# Fitting a nanobody to a helix of a CBS domain protein

The surface this nanobody covers is mostly one face of a helix in a bacterial CBS domain-containing protein, together with a neighbouring loop. Isoleucine, valine and alanine side chains lie there among glutamine, glutamate and lysine.

Target sequence: MKSYQVKSLMVPLSEYATVSETASLIEAVQVLKKAQMAFGQSRYKHRAILVFDGNDCLVGKLSQNDVIEALEPQYKDMKSPVNHGSVHRLGFSDDFVKSTMEQYHLWDKALENLCGKAANLKVKTIMYAPGKGEFVNESTTMDEAIHRLIIGRHHSLLVTADNDAGKIVGVLRLADVFEFISDAMHECVPA

Starting nanobody: QVQLQESGGGLVQAGGSLRLSCAASGTISSLDWMGWYRQAPGKEREFVATISGGGYTVYADSVKGRFTISRDNAKNTVYLQMNSLKPEDTAVYYCAVDPFTSFLSGSGDLYWGQGTQVTVSS

Structure prediction before any mutation:
Amino acid sequence: MKSYQVKSLMVPLSEYATVSETASLIEAVQVLKKAQMAFGQSRYKHRAILVFDGNDCLVGKLSQNDVIEALEPQYKDMKSPVNHGSVHRLGFSDDFVKSTMEQYHLWDKALENLCGKAANLKVKTIMYAPGKGEFVNESTTMDEAIHRLIIGRHHSLLVTADNDAGKIVGVLRLADVFEFISDAMHECVPA
Amino acid sequence: QVQLQESGGGLVQAGGSLRLSCAASGTISSLDWMGWYRQAPGKEREFVATISGGGYTVYADSVKGRFTISRDNAKNTVYLQMNSLKPEDTAVYYCAVDPFTSFLSGSGDLYWGQGTQVTVSS
């Protein structure tokens, strides 16, 4: 692990799904699907879209969960009882789940005018800005990068250039790290 | 229904450049993707590049940095600028439209042009 650097396993930015902050949600989903299709059938699919401003600066990230959440606007009204971080770590009772669905009328008209919803939503209004813990330098060793993925519970890390911490050069995906480890385990042939 | 007409193919020496054009007849929206595929003799048709009406592009790894796709929405025309051509780029190049209706249905059906021959000599 220490002999490998993040840049040796990362997906280069040119192979990843990226959009302008001015893109609609439907454009972003199309870009994601196209990037997935072009990325090679034997590799894990991209699970997020990177969002850039007009100056090629990273301004946000959009996960598949963010896309699904954005299609039900009533989730914005639930901010008080639900915290993004807390939701991922805490279990919820059946009563809580059912009562919040009824109180906020969640997904009552989920498929109605889906294309219209996705066409009218702007990526910049639903994306999130990655936290400092989601970045790693391209020359960072893989053992440190894996540690960052695990303790941060991230599905990926944004990779910065050696000479410019503001420049994104790629994405280190948990799925590719898993595949690398899995391939190494296959070399453990019984004697 | 969409009909596609490619032009700009030909013979070029290795290291040279060529520019392909494809004009679409019929209605094309910004959510329809226009692109290029290629097929060498005895091989399967492979993806080259695609572009949305909003200007978002995706390229195959084999052509990144050498090929540039562009689109003129007013003319419903897609272009492929091919630089630093190699003999392995020799193929019939097909224009394709991926309509938004195919995205919605998940069918993956494309509209295809007739193709234009590109030959790169060593």
């Amino acid at each position: 692990m220490k002999s490998y650097q993040v840049k040796s396993l990362m997906v280069p930015l040119s192979e990843y799904a990226t959009v302008s902050e001015t893109a609609s949600l439907i454009e972003a989903v199309q870009v994601l699907k196209k990037a997935q299709m072009a990325f090679g059938q034997s590799r894990y699919k991209h699970r997020a879209i990177l969002v850039f401003d007009g100056n090629d600066c990273l301004v946000g990230k959009l996960s598949q969960n963010d896309v699904i959440e954005a299609l039900e606007p009533q989730y914005k009204d639930m901010k008080s009882p639900v915290n993004h971080g807390s939701v991922h770590r805490l279990g919820f009772s059946d009563d809580f789940v059912k009562s919040t669905m009824e109180q906020y009328h969640l997904w009552d008209k989920a498929l109605e005018n889906l294309c219209g919803k996705a066409a009218n939503l702007k990526v910049k209004t639903i994306m999130y800005a990655p936290g400092k813990g989601e970045f790693v330098n391209e020359s960072t060793t893989m053992d440190e990068a894996i540690h960052r993925l695990i303790i941060g519970r991230h599905h990926s890390l944004l990779v910065t250039a050696d000479n410019d911490a503001g420049k994104i050069v790629g994405v280190l995906r948990l799925a590719d790290v898993f595949e690398f480890i899995s391939d190494a385990m296959h070399e453990c042939v019984p004697a | 229904q969409v009909q596609l007409q490619e032009s700009g193919g030909g013979l070029v020496q290795a290291g040279g450049s060529l520019r392909l054009s494809c004009a679409a007849s019929g209605t094309i929206s910004s959510l329809d993707w226009m692109g290029w595929y290629r097929q060498a003799p005895g091989k399967e048709r492979e993806f080259v590049a695609t572009i949305s009406g909003g200007g978002y592009t995706v390229y195959a790894d084999s052509v990144k940095g050498r090929f540039t796709i562009s689109r003129d929405n007013a003319k419903n025309t897609v272009y492929l600028q091919m630089n630093s051509l190699k003999p392995e780029d020799t193929a019939v190049y097909y224009c394709a439209v991926d309509p938004f209706t195919s995205f919605l249905s998940g069918s993956g059906d494309l509209y295809w042009g007739q193709g234009t021959q590109v030959t790169v000599s060593s």

Residues are numbered sequentially along each chain, not by an antibody scheme. All structures and effects on binding are computed, not measured, and each outcome reflects how favourably a predicted interface is judged. Each trial mutates the best design so far and is compared with it.

## The starting contacts across the CDR loops

Trial 1 makes Y56F in CDR2, where the tyrosine rests against target V19, A23, E27 and V31. Under this mutation, predicted binding is far worse, and the nanobody has no reliable placement. Only a hydroxyl is removed, which suggests that it matters, although the starting contacts do not show why.

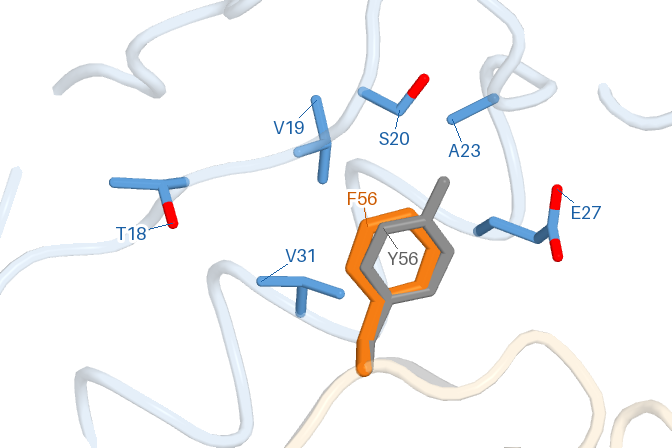
Y56F overlaid on the earlier pose near target V19, A23, E27 and V31, with the old side chain gray, the new one orange and target residues blue. In every panel, a dashed line is a polar contact in that particular model; the text goes by what most predictions agree on, which may be fewer bonds.

Trial 2 combines L104F and S105R in CDR3. The leucine touches target C115, while the serine has no lasting partner. The pair leaves the modelled hold about as it was and is not kept. The phenylalanine reaches target I26 as well as C115, and the arginine finds no steady contact. The added packing may be worth little, or the arginine may offset it.

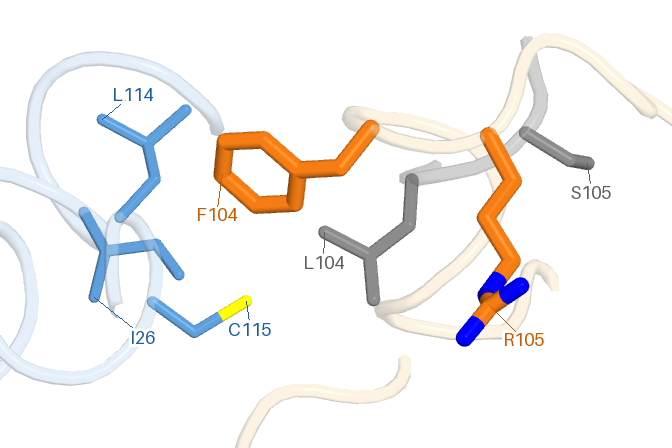
L104F and S105R with target I26, L114 and C115.

Trial 3 makes F103Y in CDR3, whose ring lies against target V29, Q30 and K33. The mutation pushes predicted binding downward, and the bound position becomes uncertain. The added hydroxyl may be shielded from water without gaining a hydrogen bond in return.

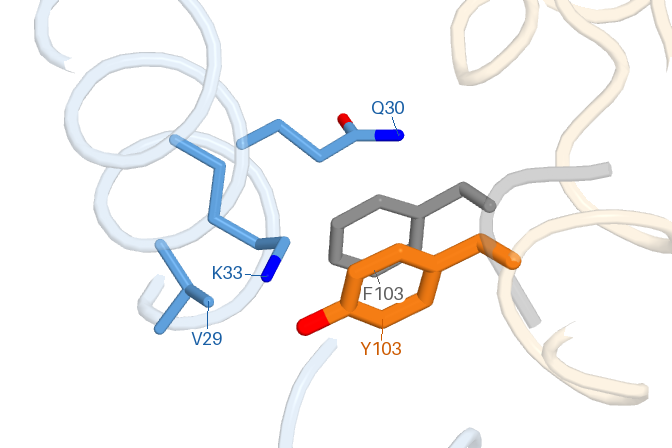
F103Y beside target V29, Q30 and K33.

Trial 4 pairs T50Y and V58Q in CDR2. The threonine grazes target K34, and the valine sits against K34 and A35. With these mutations, computed binding is far worse, and no convincing complex emerges. The tyrosine could crowd the helix, or the glutamine could spoil a nonpolar contact.

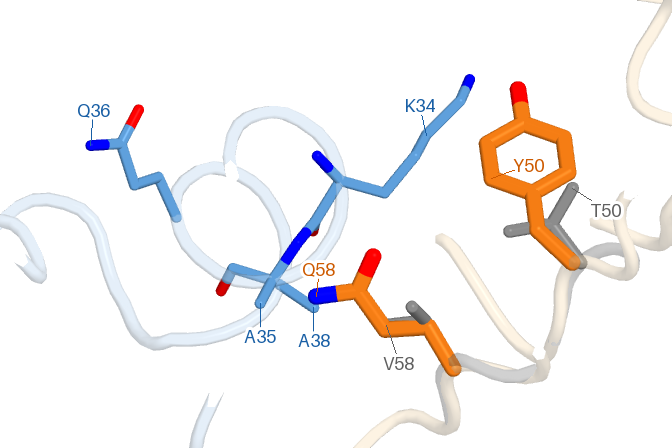
T50Y and V58Q overlaid on the earlier pose near target K34, A35, Q36 and A38.

Trial 5 makes L31D in CDR1 and F100V in CDR3. Both original side chains touch target I26. The leucine also makes a backbone hydrogen bond to target Q30, and the phenylalanine reaches target C115. The pair leaves the predicted hold far looser, with no dependable pose. A charge and a smaller side chain probably cover the isoleucine poorly, though their effects cannot be separated.

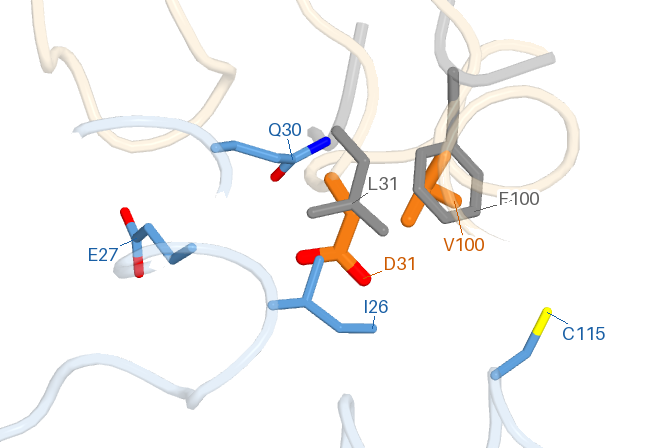
L31D and F100V with target I26, E27, Q30 and C115.

Trial 6 makes W33N in CDR1. The tryptophan hydrogen-bonds to target Q30 and lies across Q30, V31 and K34. The mutation drives expected binding sharply downward, and the nanobody cannot be placed with confidence. Asparagine can form hydrogen bonds, but probably lacks the reach and breadth of the indole ring.

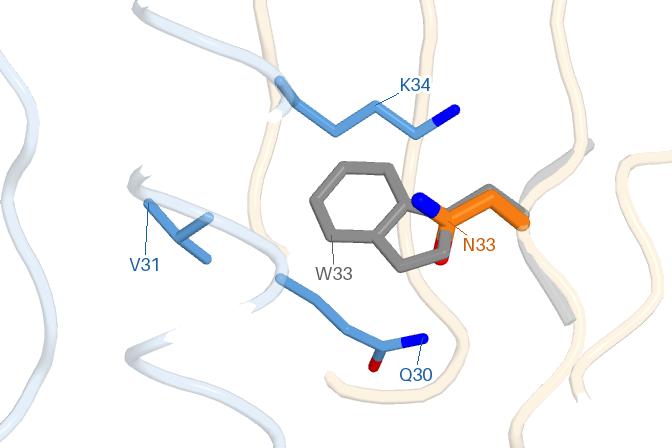
W33N overlaid on the earlier pose near target Q30, V31 and K34.

Trial 7 makes F103D, replacing the CDR3 ring that meets target V29, Q30 and K33. Under F103D, modelled binding is far worse, and the complex is poorly defined. Although a lysine is near, aspartate probably cannot repay the lost packing and the cost of shedding water.

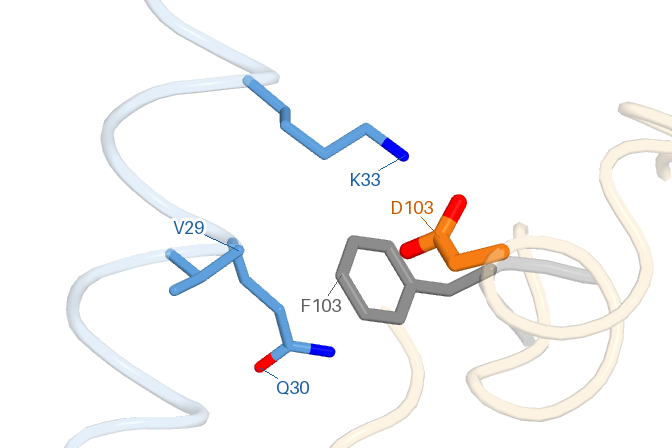
F103D beside target V29, Q30 and K33.

## CDR3 along the helix

Trial 8, still on the starting design, combines D98E and F100L in CDR3. The aspartate forms a salt bridge with target K34, and the phenylalanine touches target I26 and C115. The pair leaves the predicted hold tighter, and both mutations are carried forward.

Binder E98 keeps the salt bridge, while L100 touches only I26. Elsewhere, binder L31 gains target E27, and binder F47, Y56 and K64 lose their contacts with target A38, A23 and S14, respectively. The longer acid and smaller hydrophobic residue may together let the nanobody settle better on the helix, but neither can be credited alone.

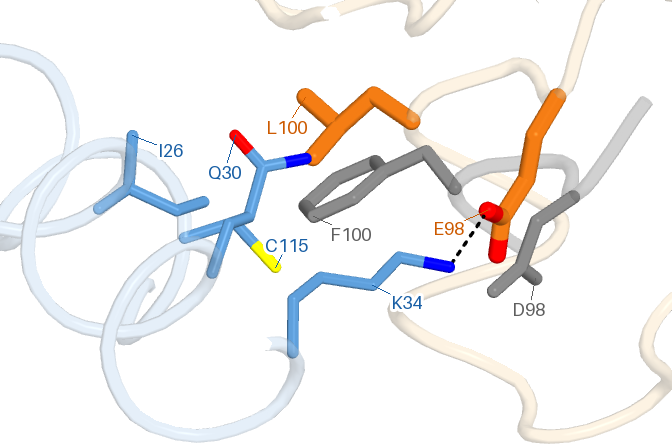
D98E and F100L with target I26, Q30, K34 and C115.

Trial 9 makes L104F alone, at the CDR3 leucine that still touches target C115. The mutation pushes computed binding strongly upward and joins the best design so far. The ring lies against target I26, V29, Q30 and K33, while binder F103 exchanges target V29 for K34. The adjacent rings probably cover the helix more fully, including the hydrocarbon stems of its lysines.

The same mutation brought no clear gain in trial 2. Either S105R masked its benefit there, or the ring needs the setting provided by D98E and F100L.

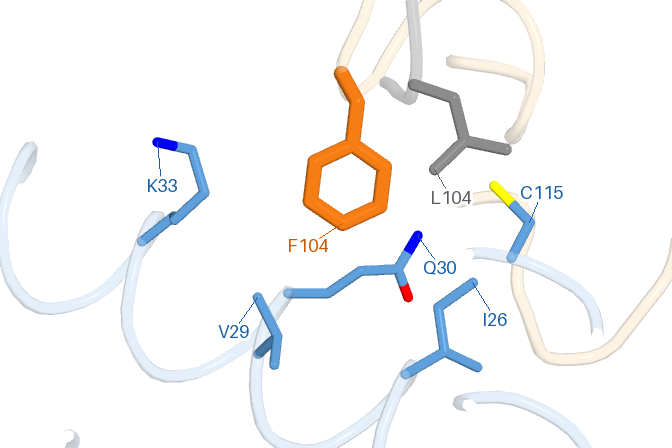
L104F with target I26, V29, Q30, K33 and C115.

## Around target I26 and Q30

Trial 10 makes L31V in CDR1, where the leucine now touches target I26 and E27 and makes its backbone hydrogen bond to Q30. Under L31V, predicted binding is worse, so leucine stays. The valine keeps I26 and the hydrogen bond but misses E27, and binder F104 loses I26. A shorter side chain seems to fill this space less well.

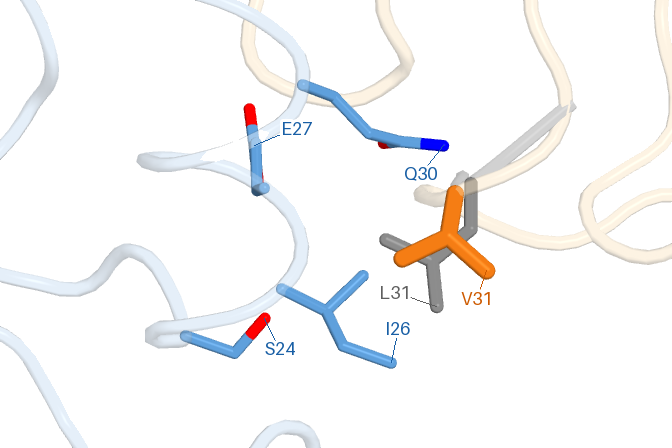
L31V with target S24, I26, E27 and Q30.

Trial 11 combines L100Q and F103L in CDR3. The original leucine touches target I26, and the ring meets target Q30, K33 and K34. The pair leaves the modelled hold far looser. The glutamine only brushes I26 and Q30, while binder L103 keeps the ring's partners.

Other contacts shift too. Binder L31 loses target E27, binder Y56 trades target Y16 and A17 for V19, and binder T50 and V58 gain target K34. Poorer cover of I26 is a plausible cause, though the smaller side chain at binder position 103 may contribute.

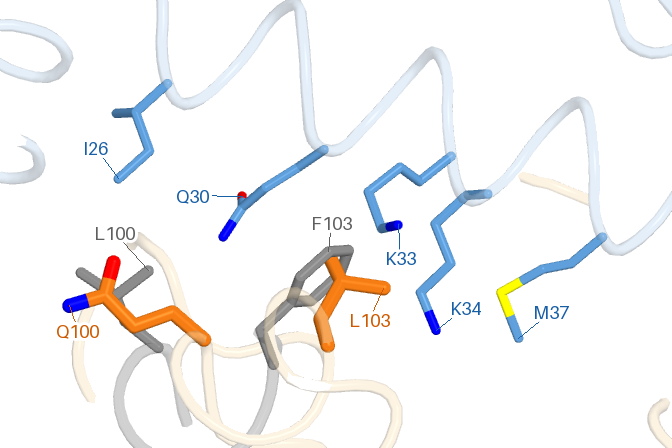
L100Q and F103L with target I26, Q30, K33, K34 and M37.

Trial 12 pairs L31T with F103L. The CDR1 leucine contacts target I26, E27 and Q30, and the CDR3 ring covers Q30, K33 and K34. Together the mutations send predicted binding steeply downward, leaving no trustworthy pose. Threonine is short like valine and also polar, so it may compound a loss of ring packing. F103L is never tested alone, and its share is unknown.

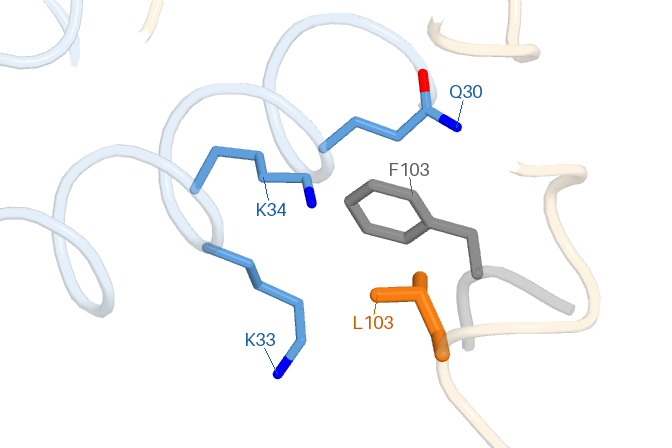
F103L overlaid on the earlier pose near target Q30, K33 and K34.

## From target K34 to the neighbouring loop

Trial 13 makes E98R at the CDR3 glutamate that forms the salt bridge with target K34. With the charge reversed, expected binding is far worse, and no bound arrangement is well supported. The likely reason is that attraction to the lysine becomes repulsion.

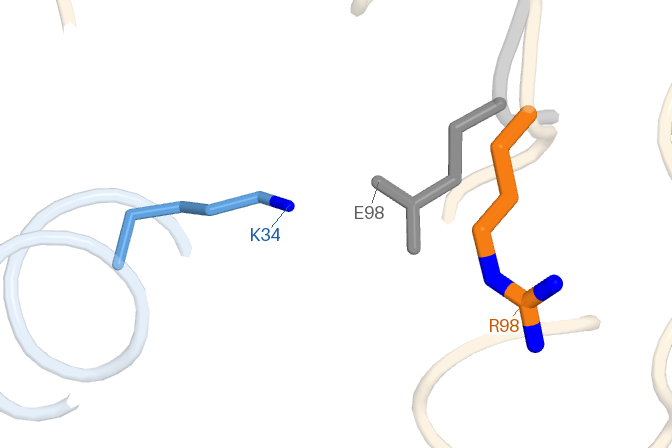
E98R overlaid on the earlier pose near target K34.

Trial 14 combines W33Y in CDR1 with G54K in CDR2. The tryptophan spans target Q30, V31 and K34 and hydrogen-bonds to Q30, while the glycine just reaches target E27. The pair leaves the computed hold far looser and the placement unresolved. Tyrosine may not reproduce the indole's fit, and lysine may lack room despite the nearby acid.

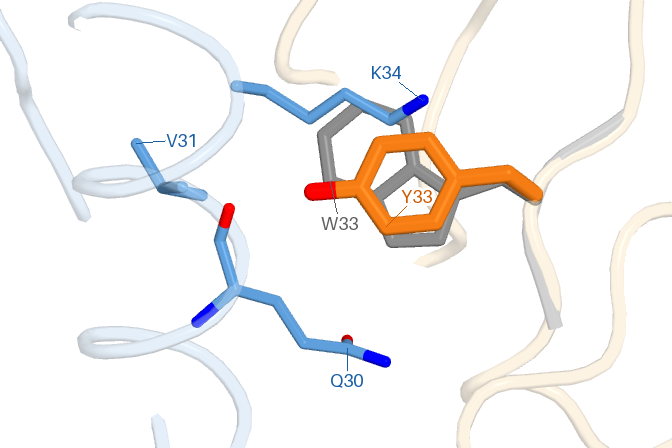
W33Y overlaid on the earlier pose near target Q30, V31 and K34.

Trial 15 makes S52Y and Y56H in CDR2. The serine skims target E27, and the existing tyrosine by now touches target A17 and V31 and hydrogen-bonds to the backbone of target Y16. The mutations push predicted binding far downward, with no reliable complex. Histidine may be too short to make that bond, which would fit the importance of the hydroxyl suggested by trial 1. A bulky ring at binder position 52 could also crowd the interface.

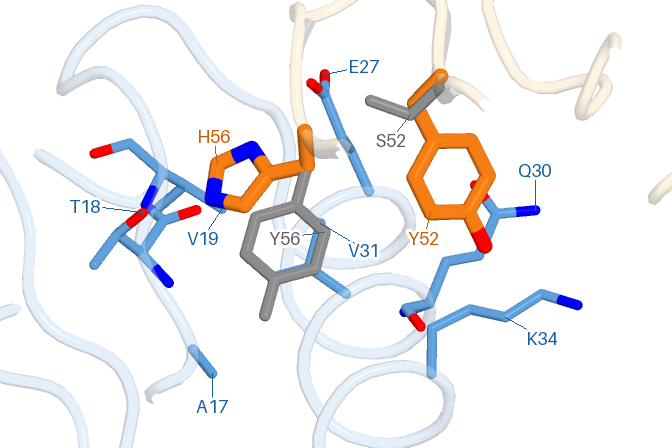
S52Y and Y56H overlaid on the earlier pose near target A17, V19, E27 and V31.

## The whole interface

The best design overall comes from trial 9 and carries D98E, F100L and L104F. It is predicted to bind far better than the starting nanobody, and its interface is modelled with confidence.

Final nanobody: QVQLQESGGGLVQAGGSLRLSCAASGTISSLDWMGWYRQAPGKEREFVATISGGGYTVYADSVKGRFTISRDNAKNTVYLQMNSLKPEDTAVYYCAVEPLTSFFSGSGDLYWGQGTQVTVSS

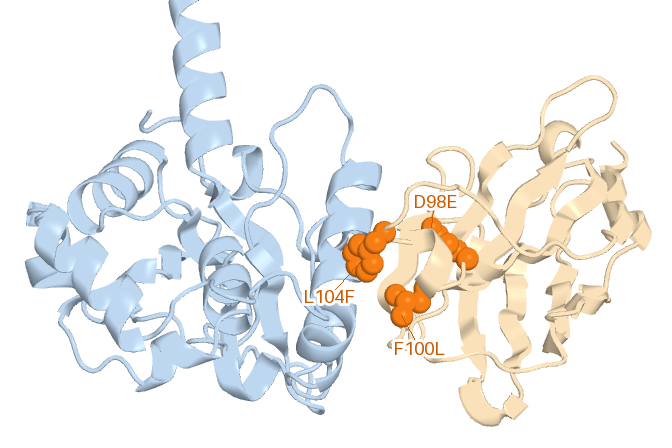
The final complex, with the target pale blue, the nanobody pale orange and side chains that differ from the start as orange spheres.

The predictions favour broad hydrophobic cover of the helix, supported by well-placed polar bonds. On the binder, leucines at 31 and 100 cover target I26, and phenylalanines at 103 and 104 lie along the stretch from I26 to K34. Binder position 98 favours an acid facing target K34. Tryptophan at binder position 33 and tyrosine at 56 both rest on target V31, and they hydrogen-bond to target Q30 and the Y16 backbone, respectively.

The clearest things to avoid in the binder are a hydroxyl or an acid at 103, a positive charge at 98, a shorter side chain at 31, a small polar one at 33, and loss of the hydroxyl at 56. Glutamine at 58 or 100 and bulky residues at 50, 52 or 54 also appear unfavourable, although that evidence comes only from paired mutations.